# Shaping an antibody Fv against the endoribonuclease YoeB

The target was YoeB, a bacterial endoribonuclease. Its binding site is rich in basic residues and spans a helical face, a strand and neighbouring loops.

Target sequence: MRKIWHDEAWEEYKEWQSKDKKILKKINTLIESIDRNGYSSIGKPEALRGNHAGFYSIRIDKKNRLIFRVADDAIEIAQCGGHYDDK

Starting Fv: VH: QVQLQQSGPRLVRPSQTLSLTCAISGDSITSDAYYWSWIRQSPSRGLEWLGRTDHLAGWDNDYAVSVKSRITVNPDTSRNQFTLQLNSVTPEDTALYYCAREPGWLLRNALPGFDYWGQGTLVTVSS VL: QSALTQPASVSGSPGQSITISCTGTSSDVGSDDYVNWYQQHPDKAPKVLLYEVNKRPSGVSSRFSGSKSGNTASLTISGLQAEDQADYHCSSEDEDDLWVFGGGTKLTVL

Predicted complex (target, then binder):
């Protein structure tokens, strides 16, 4: 599938390359599973509510989440970091 | 059935390296569902998690802050085992050492804690 | 790093209910539901009793139950039996997803 990055998610993804390569590897593993399996991916995707309705969340670790949705042959990545952003 | 079998010396002199091995049967060290961990127990500190392997992270392992400068956990995939190396030991490292199977980060909320443990190895650090 | 606080000992009579507390911080016990309990009989390795606060693995009696409020998790053993005499340990993930344990509680069945 095509990968569509929200600007904030793309900045988080770039930061992981120098900040913590282990987190980067986890994000890549999750995206590969979503690419093959959609919402049946590893990491137990959970549907979000409210302002994030239509998106799913996967726990990366205690501080970090992958927030995404799958639509028409694309994975839309809205967040791959902590919950401190203004979204 | 999963079993963890420990081996290694029970007496280590101060300043030397403590080295223990955990052999896994009934599961694989390269399982994506699990980490493979070392935990020690002493009367003064109780149970203390030391570190784990992380195959999904390309063996970029995690270690407790208290021992991070002295510890290495090494996988041996050909023998389906993993080792603990703890450098520069002192008498405060005297403890009962366990290896254990730990739920991996992908399935942590679906798997029940440290479910399989080795038999334990009491390591004494003294001169 | 924070140690989790458990009472050193607790006692009860057969048939009673007892509760063992495990107190941490907002960064570990208080931050999410990755809190586990382990039972350890003398000269044996710990055995997982509860995970994710209150979930029982297959084969664990329903006499064992768990709860959490704020920074304190609790293990309750109902219908206390002689074989429940053991050490009990709680564990939680800290803010870096590393495990920390409580000091342990010795349960005596009188």
């Amino acid at each position: 599938m095509r990968k569509i990055w929200h600007d904030e998610a793309w900045e988080e993804y770039k930061e992981w390359q120098s900040k913590d390569k282990k987190i980067l590897k986890k994000i890549n593993t999750l995206i590969e599973s979503i690419d093959r399996n959609g919402y049946s991916s590893i990491g137990k995707p959970e549907a979000l509510r409210g302002n994030h309705a239509g998106f799913y969340s996967i726990r990366i670790d205690k501080k970090n989440r992958l927030i995404f949705r799958v639509a028409d042959d694309a994975i839309e990545i809205a967040q791959c970091g902590g919950h401190y952003d203004d979204k | 059935q999963v079993q963890l079998q420990q081996s290694g010396p029970r007496l280590v002199r101060p300043s030397q390296t403590l080295s223990l091995t955990c052999a896994i049967s009934g599961d694989s060290i390269t399982s994506d569902a699990y980490y493979w961990s070392w935990i020690r127990q002493s009367p003064s500190r109780g149970l203390e998690w030391l570190g784990r392997t992380d195959h999904l992270a390309g063996w970029d392992n995690d270690y407790a802050v208290s021992v991070k400068s002295r510890i290495t956990v090494n996988p041996d995939t050909s023998r389906n085992q993993f080792t603990l190396q703890l450098n520069s030991v002192t008498p405060e490292d005297t403890a009962l050492y366990y290896c254990a199977r730990e739920p991996g980060w992908l399935l942590r909320n679906a798997l029940p804690g440290f479910d399989y443990w080795g038999q334990g190895t009491l390591v004494t650090v003294s001169s | 790093q924070s140690a989790l606080t458990q009472p050193a000992s607790v006692s009860g009579s057969p048939g009673q209910s007892i509760t063992i507390s495990c107190t941490g911080t907002s960064s570990d016990v208080g931050s999410d539901d990755y809190v586990n309990w382990y039972q350890q009989h003398p000269d044996k390795a710990p055995k997982v009793l509860l995970y994710e606060v209150n979930k029982r693995p297959s084969g664990v009696s329903s006499r064992f139950s768990g709860s959490k409020s704020g920074n304190t998790a609790s293990l309750t053993i109902s219908g206390l039996q002689a074989e429940d005499q053991a050490d009990y340990h709680c564990s939680s993930e800290d803010e870096d997803d590393l495990w920390v344990f409580g000091g342990g509680t010795k349960l005596t069945v009188l």

All structures and binding effects described here were predicted; none was measured. Residues are numbered sequentially along each chain, not by an antibody scheme.

Initially, heavy-chain Asp54 and Asp62 formed salt bridges with target Lys22, while acidic light-chain residues paired with target Arg59, Lys62 and Lys63. Each trial mutated the best design so far, called the parent sequence.

## Trial 1. Heavy-chain Gly104 to Gln

Heavy-chain Gly104, in CDR-H3, had no stable target contact. Under its mutation to Gln, predicted affinity held about steady, and the parent sequence was kept. Gln likewise found no partner, although light-chain Glu52 gained a salt bridge to target Lys44.

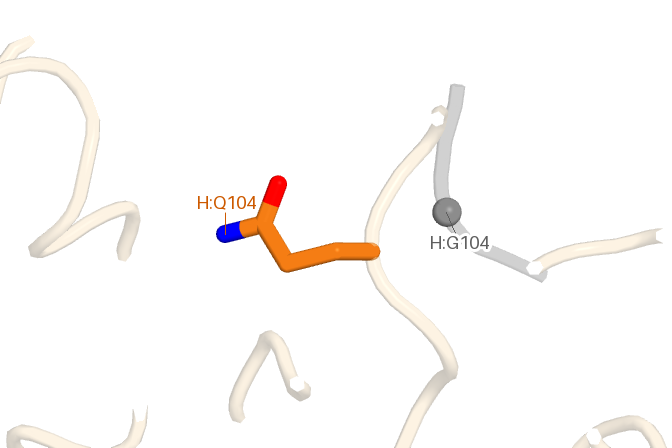
Heavy-chain Gly104 to Gln, with the old residue gray and the new orange; target residues, blue in close-ups, are too distant to appear. Each close-up shows one of several predicted models, with close polar atoms joined by dashes; the text goes by what most predictions agree on, which may be fewer bonds.

## Trial 2. Heavy-chain Arg108 to Ser

Heavy-chain Arg108, in CDR-H3, lay near the similarly charged target Arg59. Predicted engagement by the Ser variant intensified, and the mutation was carried forward. Ser made no lasting contact, suggesting relief of repulsion. Heavy-chain Asp54 and Leu56 engaged target Lys26, while heavy-chain Trp105 left target Lys26 and Leu30.

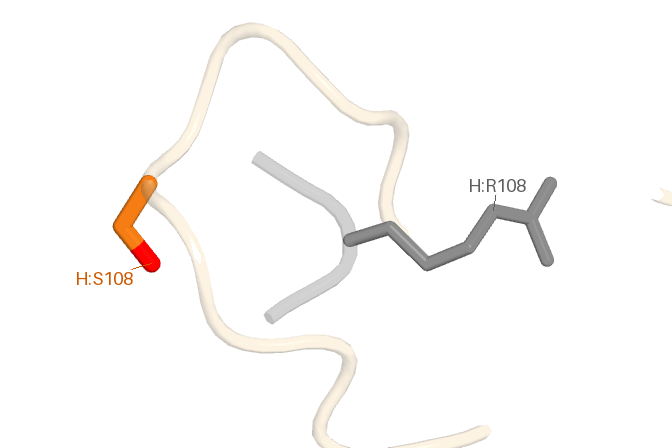
Heavy-chain Arg108 to Ser, with the old binder overlaid on the new pose and no target residue in range.

## Trial 3. Heavy-chain Asn109 to Gln

Heavy-chain Asn109, in CDR-H3, only grazed target Glu46. With Gln present, the binder's hold was predicted to loosen, so Asn stayed. The longer amide rested against target Lys44, but heavy-chain Asp54 and Leu56 lost target Lys26, probably a poor exchange.

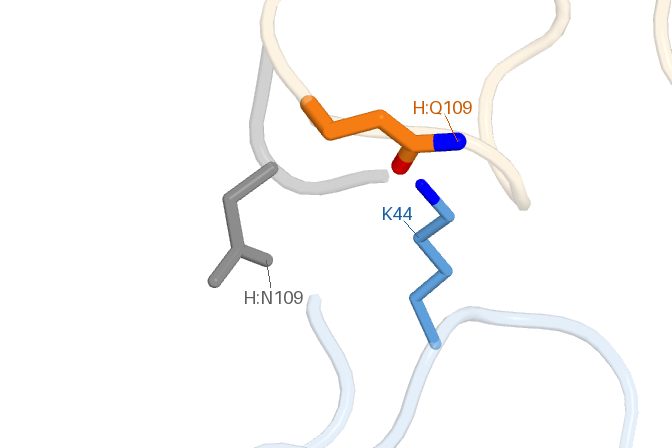
Heavy-chain Asn109 to Gln beside target Lys44, with the old binder overlaid on the new pose.

## Trial 4. Heavy-chain Asn109 to Trp

The same heavy-chain Asn109, near target Glu46, was mutated to Trp. This likely made a looser binder than the parent sequence, according to the prediction. Trp also met target Lys44, the pose shifted, and the same contacts with target Lys26 disappeared. Both results suggested that larger side chains fitted poorly here.

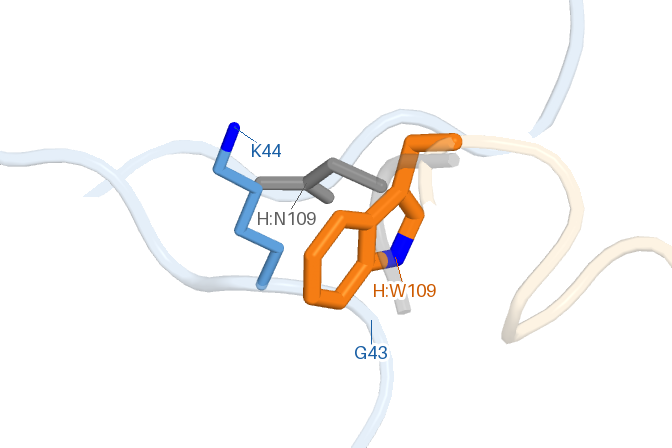
Heavy-chain Asn109 to Trp near target Gly43 and Lys44, with the old binder overlaid on the new pose.

## Trial 5. Heavy-chain Leu106 to Lys

Heavy-chain Leu106, in CDR-H3, nestled against target Leu30, Ile42 and Gly43. Following mutation to Lys, computed affinity decreased sharply. The binder moved, and Lys merely brushed target Gly43. A charge probably suited this nonpolar patch badly.

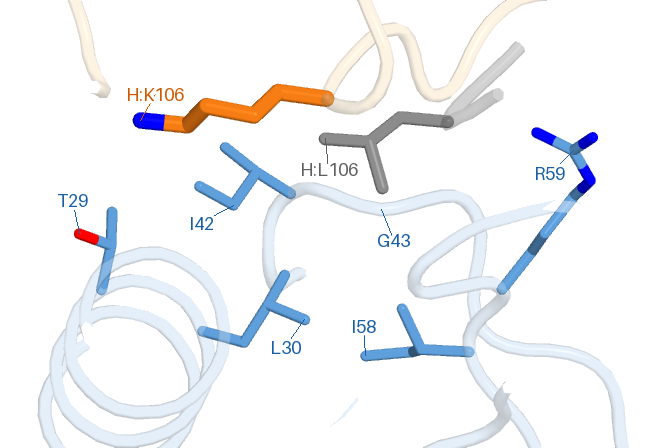
Heavy-chain Leu106 to Lys among target Thr29, Leu30, Ile42, Gly43, Ile58 and Arg59.

## Trial 6. Heavy-chain Leu56 to Gln

Heavy-chain Leu56, in CDR-H2, lay against target Lys26 and Thr29, with a backbone hydrogen bond to the latter. Under mutation to Gln, predicted affinity went down. Gln only skimmed target Lys25 and Thr29, suggesting that a polar amide could not replace leucine's packing on the helix.

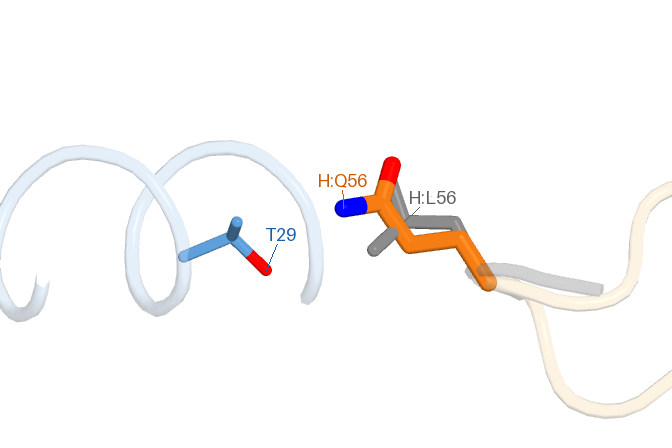
Heavy-chain Leu56 to Gln beside target Thr29, with the old binder overlaid on the new pose.

## Trial 7. Heavy-chain Asp32 to Glu, Trp105 to Tyr and Leu107 to Arg

Heavy-chain Asp32, in CDR-H1, touched target Ile42. In CDR-H3, Trp105 covered target Arg59, Asp61 and Lys62, while heavy-chain Leu107 had no regular partner. Modelled engagement by the Glu32, Tyr105 and Arg107 variant waned. Glu kept its predecessor's contact, Tyr moved to target Lys26, and Arg approached target Arg59. Lost packing or repulsion could have been responsible, but neither was isolated.

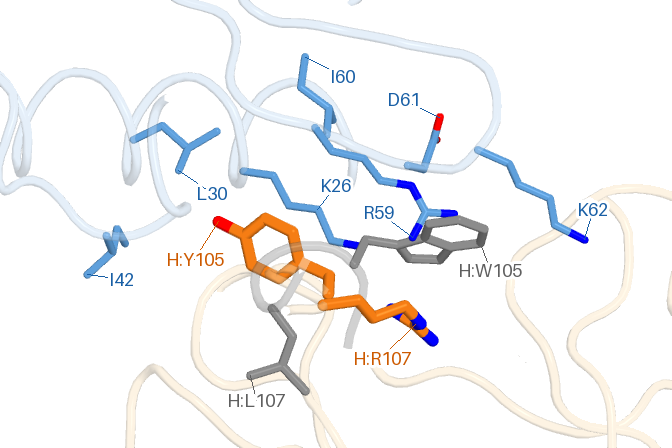
Heavy-chain Trp105 to Tyr and Leu107 to Arg, with target residues including Lys26, Arg59, Asp61 and Lys62.

## Trial 8. Heavy-chain Asp60 to Trp

Heavy-chain Asp60, in CDR-H2, made a salt bridge to target Lys25, plus packing and a backbone hydrogen bond with target Lys22. With Trp in its place, the hold was predicted to loosen greatly. Of these contacts only the packing survived, suggesting that the lysines favored a small acid over a bulky neutral ring.

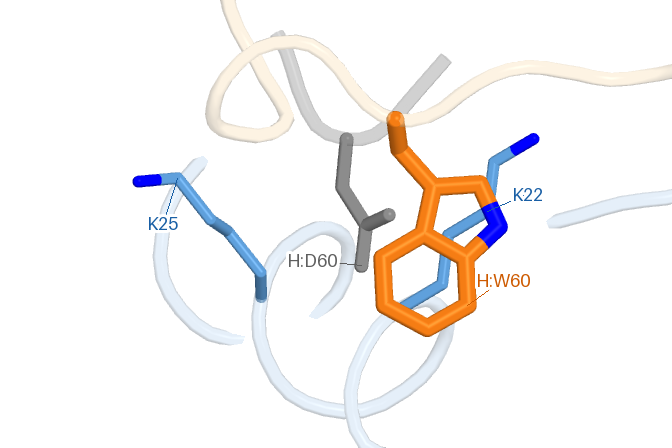
Heavy-chain Asp60 to Trp beside target Lys22 and Lys25.

## Trial 9. Heavy-chain Leu111 to Ile

Heavy-chain Leu111, a CDR-H3 residue without persistent target contact, was mutated to Ile. This made a tighter binder in the prediction, and Ile entered the parent sequence. It also stayed clear of the target, but heavy-chain Tyr35 gained a hydrogen bond to target Lys26. The altered branching may have adjusted the loop and its neighbours.

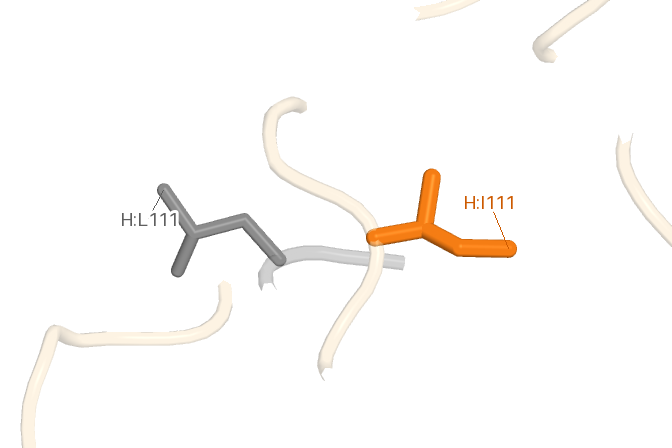
Heavy-chain Leu111 to Ile, with no target residue near enough to draw.

## Trial 10. Heavy-chain Gly104 to Gln and Trp105 to Gln, light-chain Glu95 to Asp

Heavy-chain Gly104 and Trp105 both became Gln, and light-chain Glu95, in CDR-L3, became Asp. Only the Trp had made stable contacts, with target Arg59, Asp61 and Lys62. Following these mutations, predicted affinity decreased greatly.

In a shifted pose, heavy-chain Gln105 hydrogen-bonded to target Lys44. Heavy-chain Gln104 grazed target Lys26, and light-chain Asp95 brushed target Lys62 and Lys63. Losing the aromatic ring was a plausible cause, though not separable here.

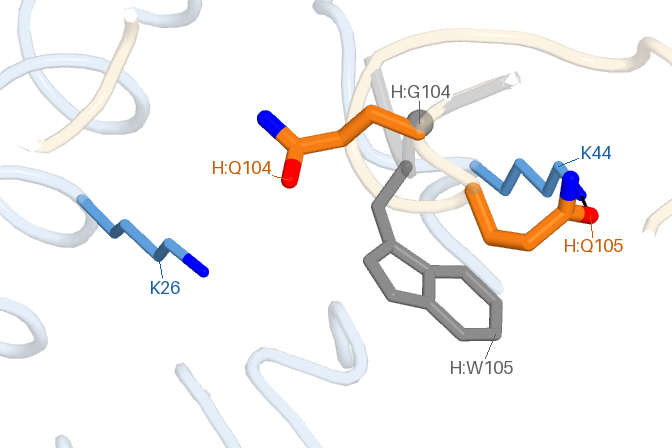
Heavy-chain Trp105 to Gln and Gly104 to Gln near target Lys26 and Lys44, with the old binder overlaid on the new pose.

## Trial 11. Heavy-chain Tyr35 to Asp, Asp54 to Glu and Leu56 to Tyr

Heavy-chain Tyr35, Asp54 and Leu56 all contacted target Lys26; the Asp also paired with target Lys22, and the Leu touched target Thr29. Predicted engagement by the Asp35, Glu54 and Tyr56 variant waned markedly. The pose changed, leaving Asp unpartnered, Glu paired with target Lys22, and Tyr against target Lys25 and hydrogen-bonded to Thr29. All three positions had released target Lys26, which probably mattered, although no single mutation could be blamed.

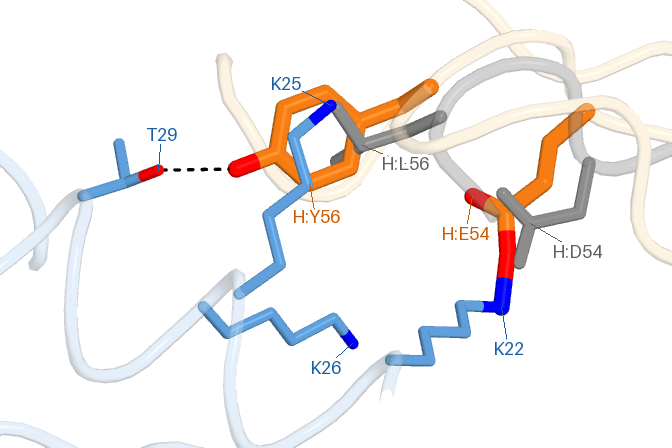
Heavy-chain Leu56 to Tyr and Asp54 to Glu near target Lys22, Lys25, Lys26 and Thr29, with the old binder overlaid on the new pose.

## Trial 12. Heavy-chain Trp105 to Gln

Heavy-chain Trp105, lying across target Arg59, Asp61 and Lys62, was now mutated alone. With Gln present, the hold was predicted to loosen substantially. Gln still touched target Asp61 and made a backbone hydrogen bond to target Arg59, which lost its bond to light-chain Tyr34. Polar contact apparently could not replace the broad indole surface.

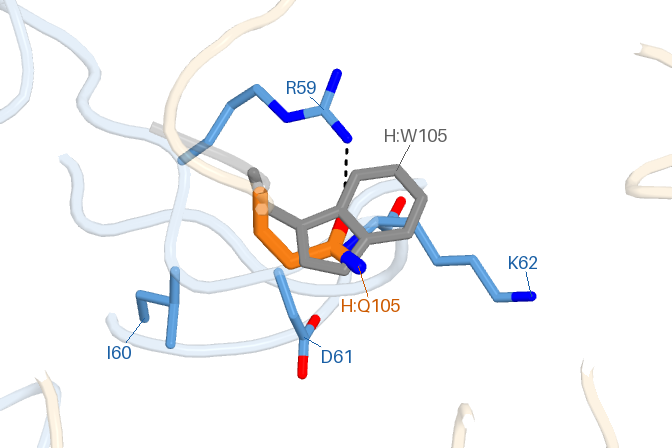
Heavy-chain Trp105 to Gln beside target Arg59, Ile60, Asp61 and Lys62.

## Trial 13. Heavy-chain Asp32 to Leu, Gly104 to Gln and Pro112 to Phe

Heavy-chain Asp32 touched target Ile42, whereas heavy-chain Gly104 and Pro112 lacked stable contacts. Their mutation to Leu, Gln and Phe, respectively, was predicted to make a tighter binder, and all three were carried forward. Leu spanned target Thr29 and Ile42, while Gln lightly touched target Lys26 and Phe grazed target Arg59. Added nonpolar packing may have helped, but the gain belonged to the combination.

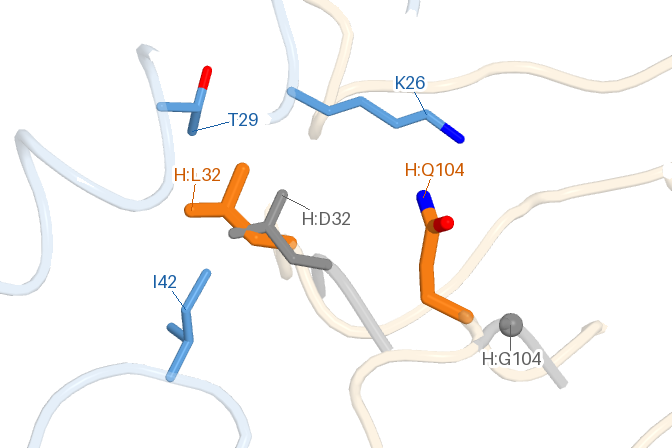
Heavy-chain Asp32 to Leu and Gly104 to Gln with target Lys26, Thr29 and Ile42.

## Trial 14. Heavy-chain Trp105 to Asp

Heavy-chain Trp105 still covered target Arg59, Asp61 and Lys62. Following mutation to Asp, computed affinity decreased steeply. No reliable pose emerged, so contacts could not explain the result, although it agreed with a need for a large ring here.

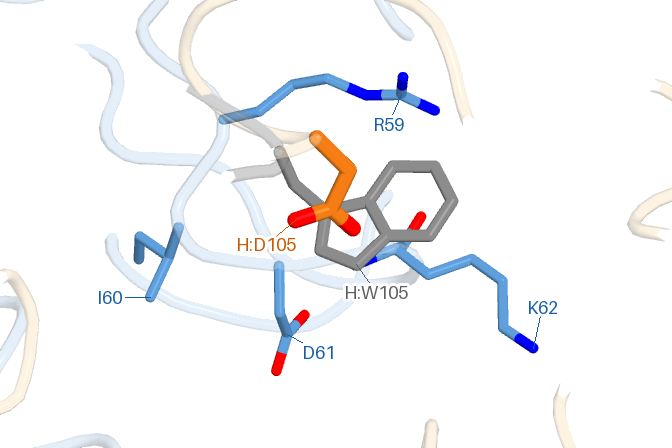
Heavy-chain Trp105 to Asp near target Arg59 through Lys62, with the variant overlaid on the earlier pose.

## Trial 15. Heavy-chain Leu56 to Gln

Heavy-chain Leu56 now reached target Leu30 as well as Lys26 and Thr29. Under mutation to Gln, predicted affinity went far down. Gln retained only packing against target Thr29, and heavy-chain Trp105 traded target Asp61 for Leu30 and Gly43. The penalty exceeded that of trial 6, perhaps because Leu had more packing to lose.

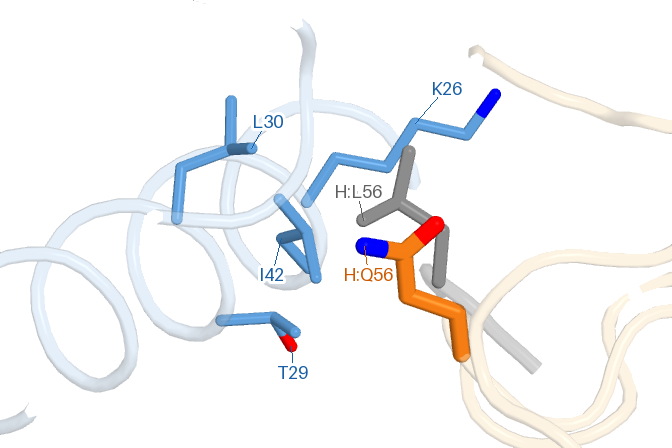
Heavy-chain Leu56 to Gln among target Lys26, Thr29, Leu30 and Ile42.

## Trial 16. Heavy-chain Leu32 to Asp

Heavy-chain Leu32, resting on target Thr29 and Ile42, was returned to Asp. Modelled engagement waned severely. Asp found no stable partner, the pose shifted, and heavy-chain Tyr35 and Leu56 lost target Lys26. This reversal showed that Leu mattered in this parent sequence, probably through hydrophobic packing.

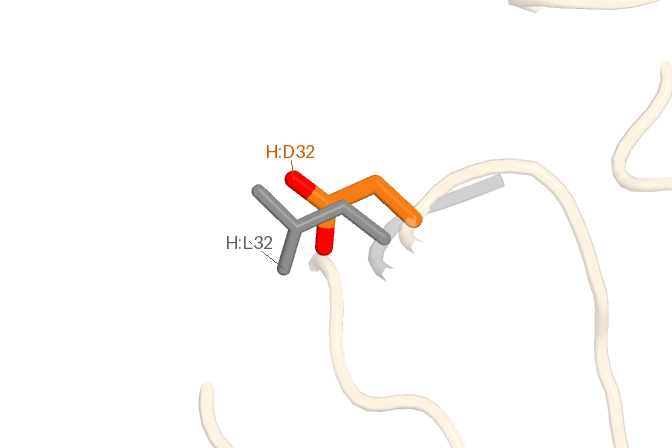
Heavy-chain Leu32 to Asp, with the old binder overlaid on the new pose and no target residue in range.

## Trial 17. Heavy-chain Leu56 to Asp

Heavy-chain Leu56, against target Lys26, Thr29 and Leu30, was mutated to Asp. With this mutation present, the hold was predicted to loosen drastically. There was no dependable pose to interpret, but the result matched the apparent preference for a nonpolar side chain.

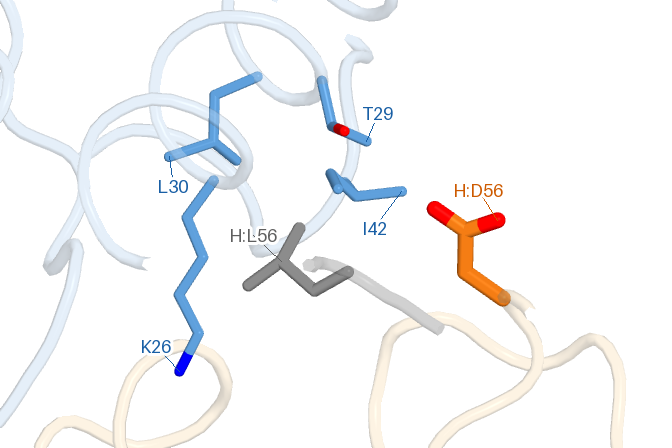
Heavy-chain Leu56 to Asp near target Lys26, Thr29, Leu30 and Ile42, with the variant overlaid on the earlier pose.

## The resulting design and what the predictions favored

The best design came from trial 13: VH: QVQLQQSGPRLVRPSQTLSLTCAISGDSITSLAYYWSWIRQSPSRGLEWLGRTDHLAGWDNDYAVSVKSRITVNPDTSRNQFTLQLNSVTPEDTALYYCAREPQWLLSNAIFGFDYWGQGTLVTVSS VL: QSALTQPASVSGSPGQSITISCTGTSSDVGSDDYVNWYQQHPDKAPKVLLYEVNKRPSGVSSRFSGSKSGNTASLTISGLQAEDQADYHCSSEDEDDLWVFGGGTKLTVL

It carried heavy-chain Asp32 to Leu, Gly104 to Gln, Arg108 to Ser, Leu111 to Ile and Pro112 to Phe. Its predicted binding was far better than that of the starting Fv, with moderate confidence in the modelled interface.

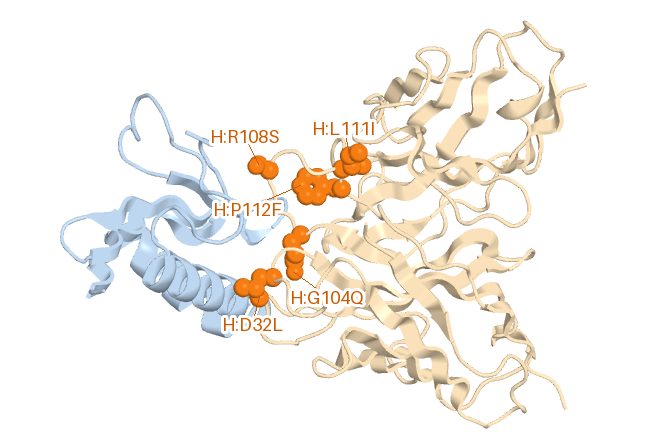
The final complex, with the target pale blue, the binder pale orange and side chains that differ from the start as orange spheres.

The predictions favored nonpolar packing flanked by acids. Leucines at heavy-chain positions 32, 56 and 106 together covered target Lys26, Thr29, Leu30 and Ile42, and the large ring of heavy-chain Trp105 lay across target Arg59, Asp61 and Lys62. Heavy-chain Asp54, Asp60 and Asp62 paired with target Lys26, Lys25 and Lys22, respectively, supported by a hydrogen bond from heavy-chain Tyr35. Light-chain Asp32, Glu93 and Asp97 surrounded target Lys62, although they were never mutated. Heavy-chain Ser108 and Ile111 appeared to help indirectly.

The predictions disfavored positive charge near target Arg59, polar or charged replacements for the three leucines or the tryptophan, larger residues at heavy-chain position 109, and a bulky ring in place of heavy-chain Asp60. Despite the site's basic character, acids were favored where they paired with lysines, and not where they displaced nonpolar packing.